# Nanobody substitutions against a Nitrosopumilus output domain-containing protein

Target, an archaeal Nitrosopumilus output domain-containing protein (possibly a single domain of it): MVENKGIPSSQELVAIAIEDALNEMGDPTLEIVSNRLFQEYRCSLLDCADHPDYLANVLKEIFGYAHIAIVEKIRNNLGEFAYEEPVEEFVRVLSK

Starting nanobody, numbered sequentially rather than by an antibody scheme: EVQLVESGGGLVQAGGSLRLSCAASGFTIEGAAMDWYRQAPGKQRVVVASIISGRPPEYSNSVKGRFTISRDNAKNTVYLQMNSLKPEDTAVYYCAAFEPDEPSGGLRLYWGQGTQVTVSS

The predicted pose of the binder on its target:
């Protein structure tokens, strides 16, 4: 866990939003999703800002339609940053 | 209190059919994403079918064309019709509900106890 009082990058904002959403579902969930992203795509949570399609696929594979609520929580965690590029593109693709 | 109770599992020969039921109490299924998962011996639990209002049901590739998820909102019950069963379908089947908690901003996932399906060759 890194505490950083500077301005976070878009990658850091996205990773935090994903991590927070998955942690609300219980401790094993974040690990399960992170491992699947790495196994299938060699993708970290930080990399998801550039690969929302990978995250969407993994969430659908693990959770089925429940992924819709997870995506909405991620979007809500991003707040007003969801309307600013490049985070806006991430949200648009993740929500498809 | 939220409760999901699966039933309808059992022993069936390959090629046969079973219908699983998941009776929900403590919430209304109409507003939730409802999934069926299965867990085969020594394997992780995986989603096989998913249903939500306003969208067509979805299935894993391994069961597509053979399994049908449906729901009866009046009975607050979700079903899994399993046809053309194979030994590879042997697993404990779990019903799951996923419901956003908008006031808290949290996500809620509920599980049933599971029902055993055994498909003999």
């Amino acid at each position: 866990m890194v505490e950083n009082k500077g301005i976070p990058s878009s990658q850091e904002l996205v990773a935090i939003a994903i991590e927070d959403a998955l942690n609300e579902m219980g401790d094993p969930t974040l690990e399960i999703v992170s491992n699947r992203l790495f196994q299938e795509y060699r993708c970290s949570l930080l990399d998801c800002a550039d690969h929302p399609d990978y995250l969407a696929n993994v969430l659908k594979e693990i959770f089925g339609y429940a992924h819709i609520a997870i995506v909405e929580k991620i979007r809500n965690n991003l707040g007003e940053f969801a309307y600013e590029e490049p985070v806006e593109e991430f949200v648009r693709v993740l929500s498809k | 209190e939220v409760q999901l109770v699966e039933s309808g599992g059992g022993l069936v020969q390959a090629g046969g059919s079973l219908r699983l039921s998941c009776a929900a109490s403590g919430f209304t299924i109409e507003g939730a994403a409802m999934d069926w998962y299965r867990q085969a011996p020594g394997k992780q639990r995986v989603v096989v079918a998913s249903i939500i209002s306003g969208r067509p049901p979805e299935y894993s590739n391994s069961v597509k064309g053979r399994f049908t998820i449906s729901r009866d909102n009046a009975k607050n019950t979700v079903y899994l019709q399993m046809n053309s069963l194979k030994p590879e379908d042997t697993a404990v089947y779990y019903c799951a509900a996923f419901e956003p908690d908008e006031p808290s901003g949290g996500l809620r996932l509920y599980w049933g106890q599971g029902t055993q399906v055994t498909v003999s060759s």

All structures and effects on binding here are computed predictions, not measurements.

## G106K

G106K likely makes the nanobody a looser binder than the starting design, according to the prediction. In the binder's CDR3, G106 only grazes target E24 and K73. A lysine could in principle pair with that glutamate, but the candidate cannot be docked reliably, so there are no new contacts to explain the loss. The starting design remains the running best.

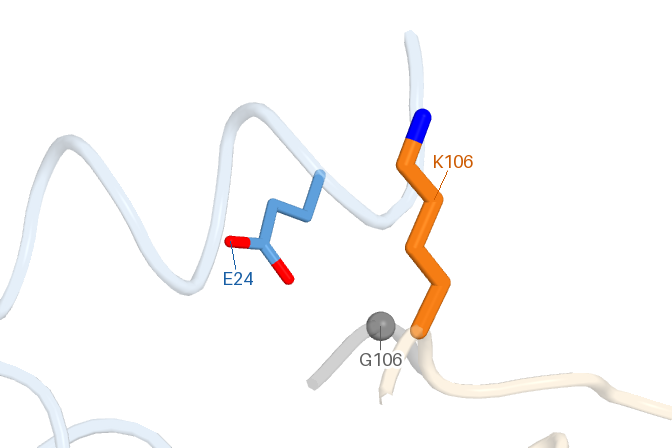
G106K beside target E24, with the old side chain in gray, the new one in orange and the target's residues in blue. Here and below, any dashes link polar atoms that lie close in one sampled model; the discussion ignores those that don't recur across predictions.

## L107N

With L107N, the binder may well hold the target less avidly, as modelled. L107 in CDR3 rests against target M25, A69, I70 and K73, while the asparagine variant has no dependable placement. A polar amide is probably a poor replacement for leucine on this largely nonpolar patch, and L107 stays.

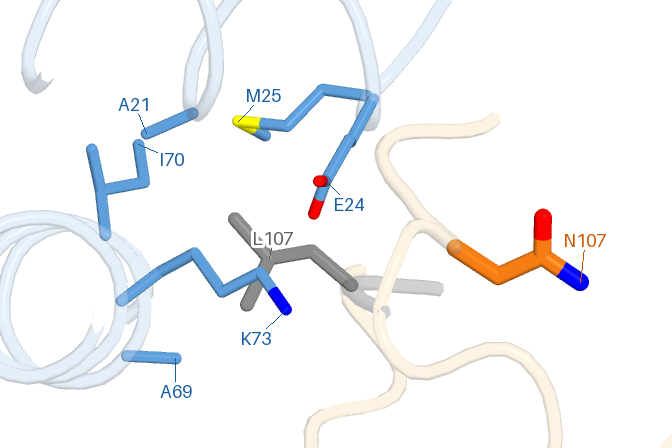
L107N among target A21, E24, M25, A69, I70 and K73.

## A33Y and E99F

Seemingly, the predicted affinity of the A33Y and E99F variant is about the same as that of the running best. A33 in CDR1 lies against target Y65 and A66, and the larger tyrosine extends that contact to target A69. Binder position 99 makes no lasting contact as either residue. The added reach brings no evident benefit here, and neither substitution is kept.

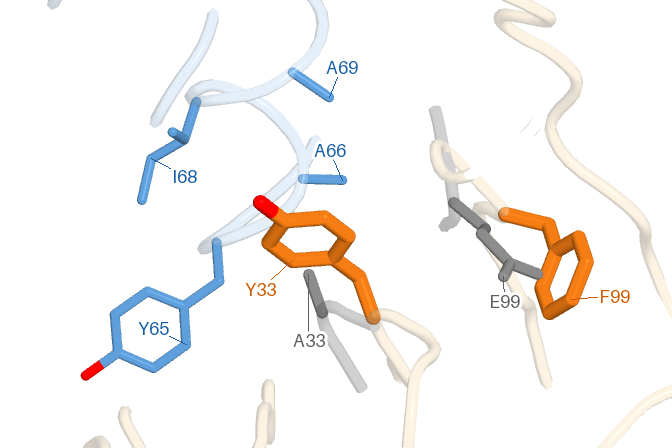
A33Y and E99F, with target Y65, A66, I68 and A69.

## E99F

E99F alone is predicted to be roughly binding-neutral. Neither glutamate nor phenylalanine engages the target steadily from this CDR3 position, which may be why such a large chemical change matters so little. This also suggests that E99F is not masking a benefit of A33Y in the previous candidate. E99 stays.

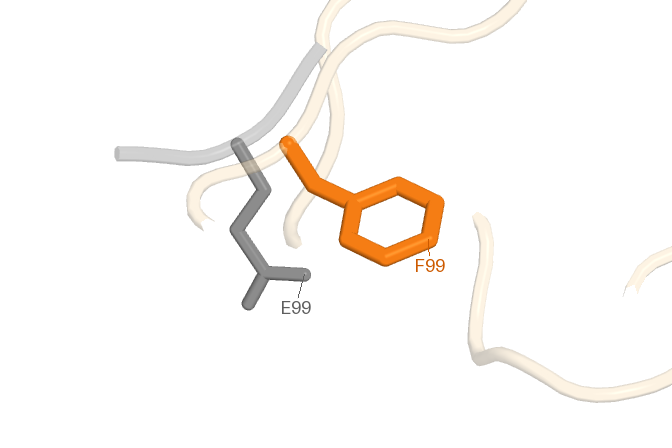
E99F, with no target residue near enough to be drawn.

## A33N and G106R

What A33N and G106R are expected to do to binding is weaken it. The pair replaces an alanine that sits against target Y65 and A66 and a glycine that skims target E24 and K73, and the resulting complex is uncertain. An amide may be costly to bury at position 33, or arginine may share the problem of G106K. The effects cannot be separated, and both substitutions are dropped.

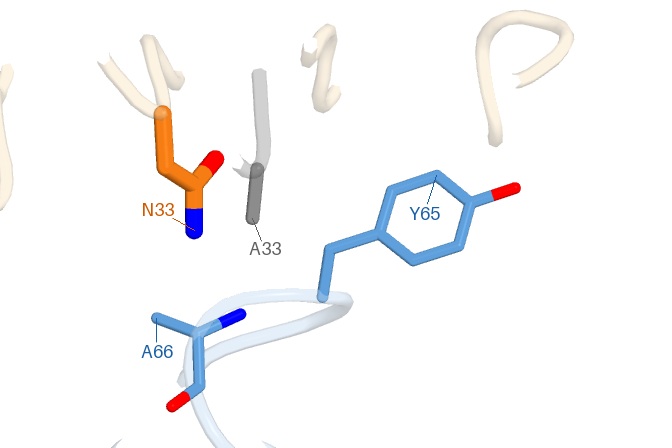
A33N next to target Y65 and A66.

## S50D and I51L

S50D with I51L likely makes a looser binder than the running best, by computation. In CDR2, S50 fits against target G64 and Y65 and hydrogen-bonds to the latter's backbone, while I51 hardly meets the target. The candidate finds no clear binding position. A carboxylate pressed against the target's backbone is a plausible cause, though I51L could contribute. Neither is kept.

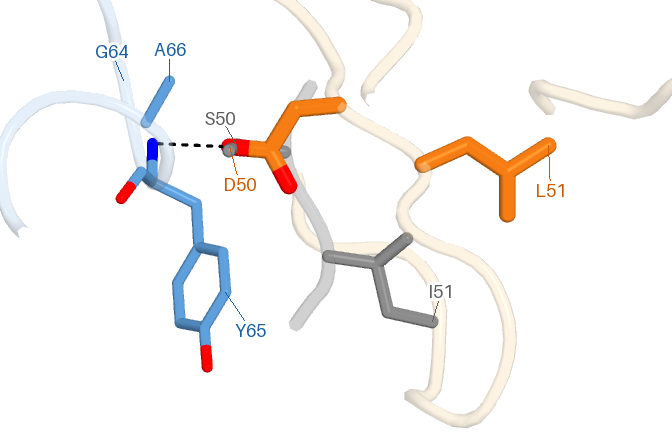
S50D and I51L near target G64, Y65 and A66.

## S50W and P56V

With S50W and P56V, the binder is predicted to bind less avidly. Both original CDR2 residues hydrogen-bond with target Y65, P56 doing so through its own backbone, and the variant cannot be placed with confidence. Tryptophan may be too large for the serine's space, and losing proline may alter the loop's shape. The starting design is still the running best.

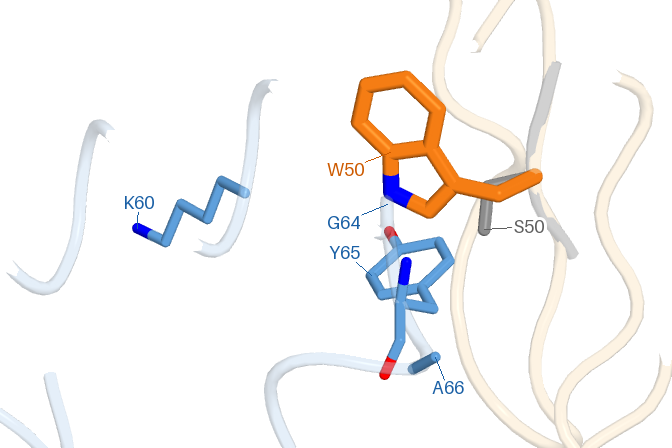
S50W, with the variant laid onto the earlier design's pose, near target K60, G64, Y65 and A66.

## F98L

The F98L variant's computed affinity appears higher than that of the running best. F98 in CDR3 contacts target M25, A66, A69 and I70, and leucine keeps all of these but A69. The contacts alone therefore do not explain the gain. Perhaps a smaller, more flexible hydrophobic side chain settles more easily against the target's helices. F98L is carried forward.

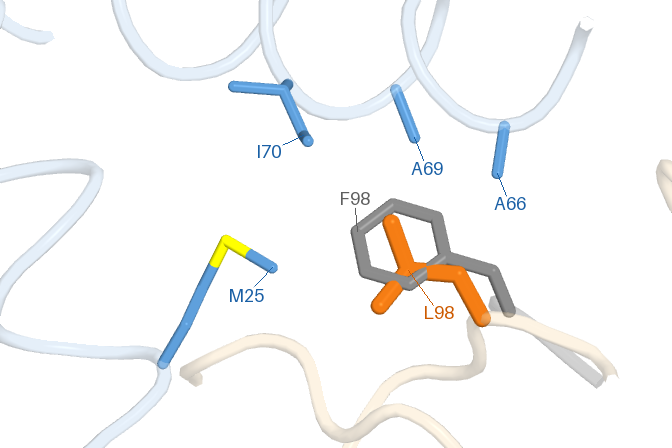
F98L against target M25, A66, A69 and I70.

## A33Y and G106K

A33Y with G106K is a predicted gain for binding. Y33 keeps alanine's contacts with target Y65 and A66 and adds target I68 and A69. K106 leans on target E24, which glycine only brushes, and the backbone of binder L107 gains a hydrogen bond to that same residue. Meanwhile, binder L98 loses touch with target M25 and I70.

With F98 present, G106K is unfavorable and A33Y with E99F is neutral. The difference may come from L98 or from the two substitutions acting together, and this candidate cannot assign the credit. Both join F98L in the running best.

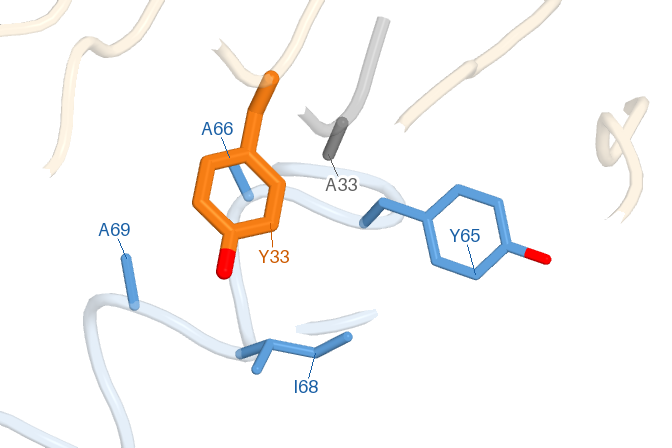
A33Y against target Y65, A66, I68 and A69.

## L107H

What L107H does to modelled binding is weaken it greatly. L107 now covers target M25, A69, I70 and K73 while its backbone hydrogen-bonds to target E24 and M25. With histidine, no trustworthy complex emerges. As with asparagine, the likely problem is a polar group on a surface better suited to an aliphatic one. Leucine is retained.

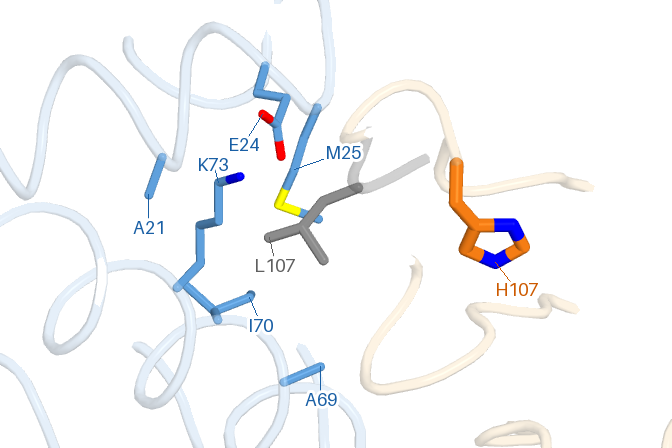
L107H, with the variant laid onto the earlier design's pose, among target A21, E24, M25, A69, I70 and K73.

## Y33H and P56G

Y33H and P56G together likely make a far looser binder than the running best, in the prediction. Y33 spans target Y65, A66, I68 and A69, and the P56 backbone bonds to target Y65. The variant's placement is unresolved. Histidine offers a smaller, more polar ring and glycine may loosen CDR2, so either could be responsible. Both are discarded.

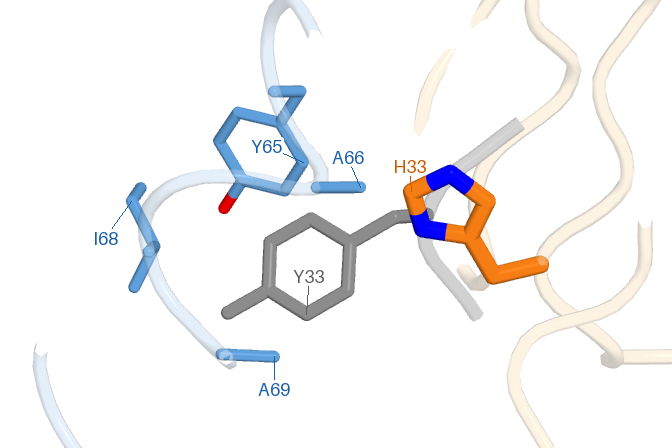
Y33H beside target Y65, A66, I68 and A69.

## I51A and L109I

With I51A and L109I, the modelled binder may well bind less avidly. Binder position 51 stays at the fringe of target Y65, while CDR3 position 109 moves from target F63 to target M25. That shift could be costly, but so could removing bulk that may support CDR2 from within. The running best is unchanged.

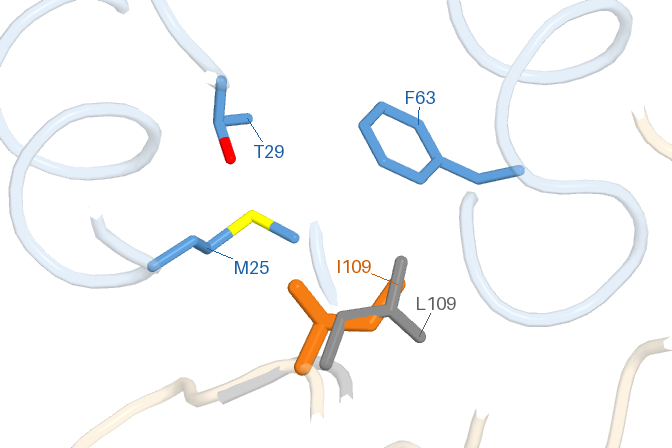
L109I with target M25, T29 and F63.

## E30S and I52V

Seemingly, the E30S and I52V variant has a higher predicted affinity than the running best. Position 30 in CDR1 has no stable contact before or after, and V52 in CDR2 rests on target Y65 just as isoleucine does. The contacts do not account for the improvement or show which substitution supplies it. Both are carried forward, alongside F98L, A33Y and G106K.

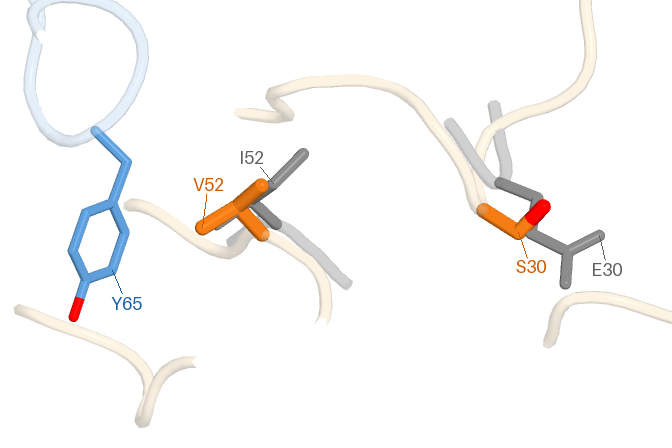
I52V and E30S, with target Y65.

## L109I

L109I alone is a computed loss for binding. Isoleucine keeps leucine's contact with target F63 and adds target M25, but binder L98 loses target A69 and binder L107 no longer lies against target E24. Branching nearer the backbone may nudge the rest of CDR3 out of place. This could also explain the loss seen together with I51A, and L109 stays.

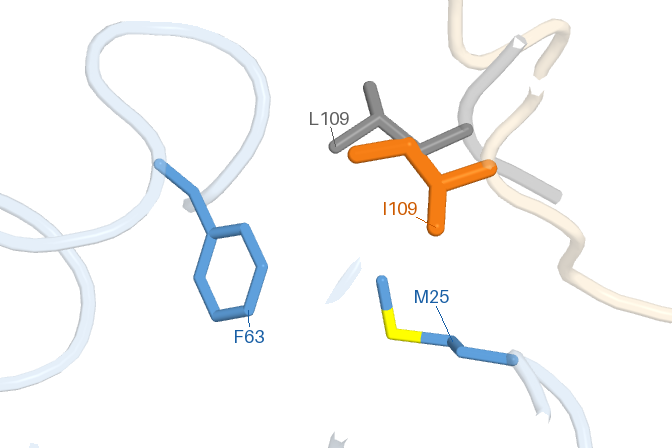
L109I near target M25 and F63.

## E58F

What E58F is predicted to do to binding is weaken it sharply. E58 in CDR2 forms a salt bridge with target K60, and both touches and hydrogen-bonds to target Y65. Phenylalanine lies against target G64 and Y65 but can make neither polar interaction. New contacts from binder Y37 to target I62 and from binder V47 to target G64 apparently fail to compensate. The glutamate is kept.

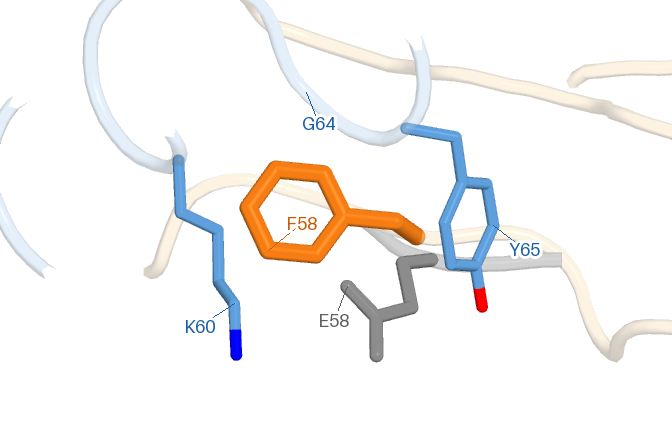
E58F with target K60, G64 and Y65.

## Y33A

Y33A, a return to the starting residue, likely makes a looser binder than the running best, as modelled. Alanine holds target Y65 and A66 but no longer reaches target I68 and A69. Binder L98 regains target M25 and I70, while binder L107 loses its packing against target E24 and M25. This single reversion indicates that tyrosine contributes in the present background, perhaps partly by influencing how CDR3 sits. Y33 stays.

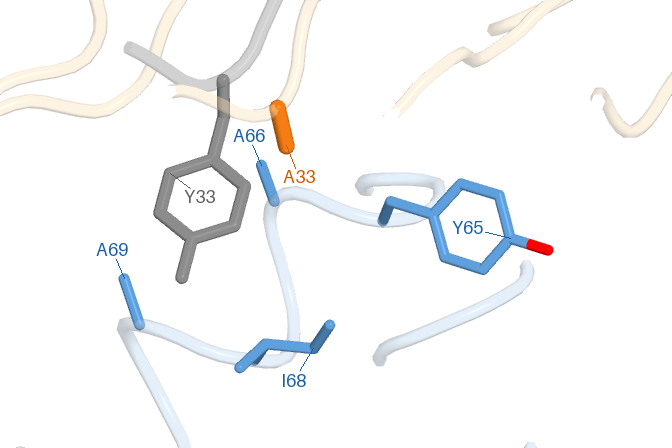
Y33A facing target Y65, A66, I68 and A69.

## Y33N

With Y33N, the binder is expected to bind far less avidly. The ring that covers target Y65, A66, I68 and A69 is gone, and no reliable arrangement of the complex is found. Asparagine fares worse than the smaller alanine, which suggests that burying a polar amide here costs something beyond the lost surface. The substitution is not adopted.

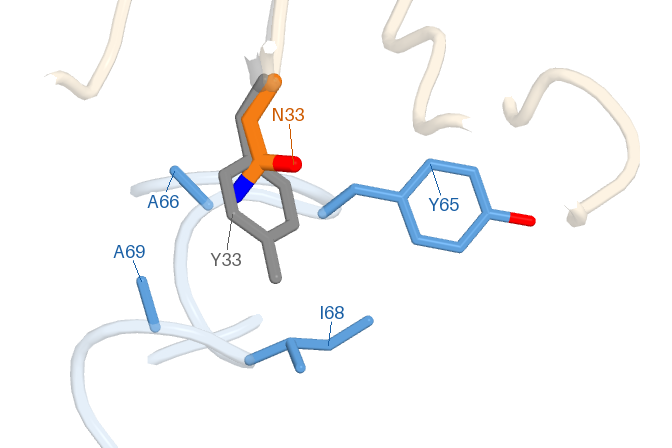
Y33N, with the variant laid onto the earlier design's pose, beside target Y65, A66, I68 and A69.

## E30S, A33Y, I52V, F98L and G106K combined

The best design overall carries these five substitutions. It is predicted to bind far better than the starting nanobody, with moderate confidence in the modelled interface.

Final sequence: EVQLVESGGGLVQAGGSLRLSCAASGFTISGAYMDWYRQAPGKQRVVVASIVSGRPPEYSNSVKGRFTISRDNAKNTVYLQMNSLKPEDTAVYYCAALEPDEPSGKLRLYWGQGTQVTVSS

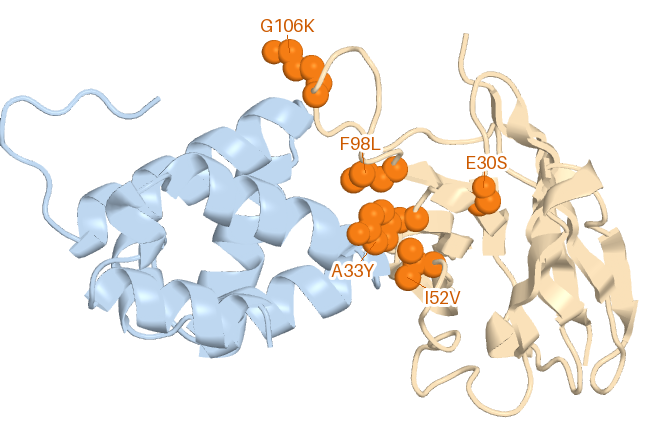
The whole final complex, with the target in pale blue, the binder in pale orange and the side chains that differ from the start as orange spheres.

## What this target wants from a binder

The predictions favor a binder that surrounds target Y65 and covers the helical surface beside it. At binder position 33 they prefer tyrosine, whose broad ring reaches target I68 and A69, at least when L98 and K106 are present. In CDR2 they favor a small hydrogen-bonding serine at 50, an aliphatic residue at 52, proline at 56 and especially glutamate at 58, which engages target K60 and Y65. The evidence for positions 50, 52 and 56 comes only from paired substitutions. Binder Y37 bonds to the backbone of target I62, and binder R55 rests on target Y65 and I68, though neither is varied.

In CDR3, the predictions favor leucines: L98 on target A66 and A69, L107 on the patch formed by target M25, A69, I70 and K73, and L109 on target F63. Binder K106 lies against target E24, but it has no demonstrated benefit alone and is unfavorable in the starting background.

The predictions argue against asparagine or histidine at binder position 107, asparagine or alanine in place of Y33, phenylalanine at 58, isoleucine at 109, and probably charge or bulk at 50. Touching more of the target is not enough, since fit and well-placed polar partners appear to matter more, and a substitution's predicted value can change with the residues around it.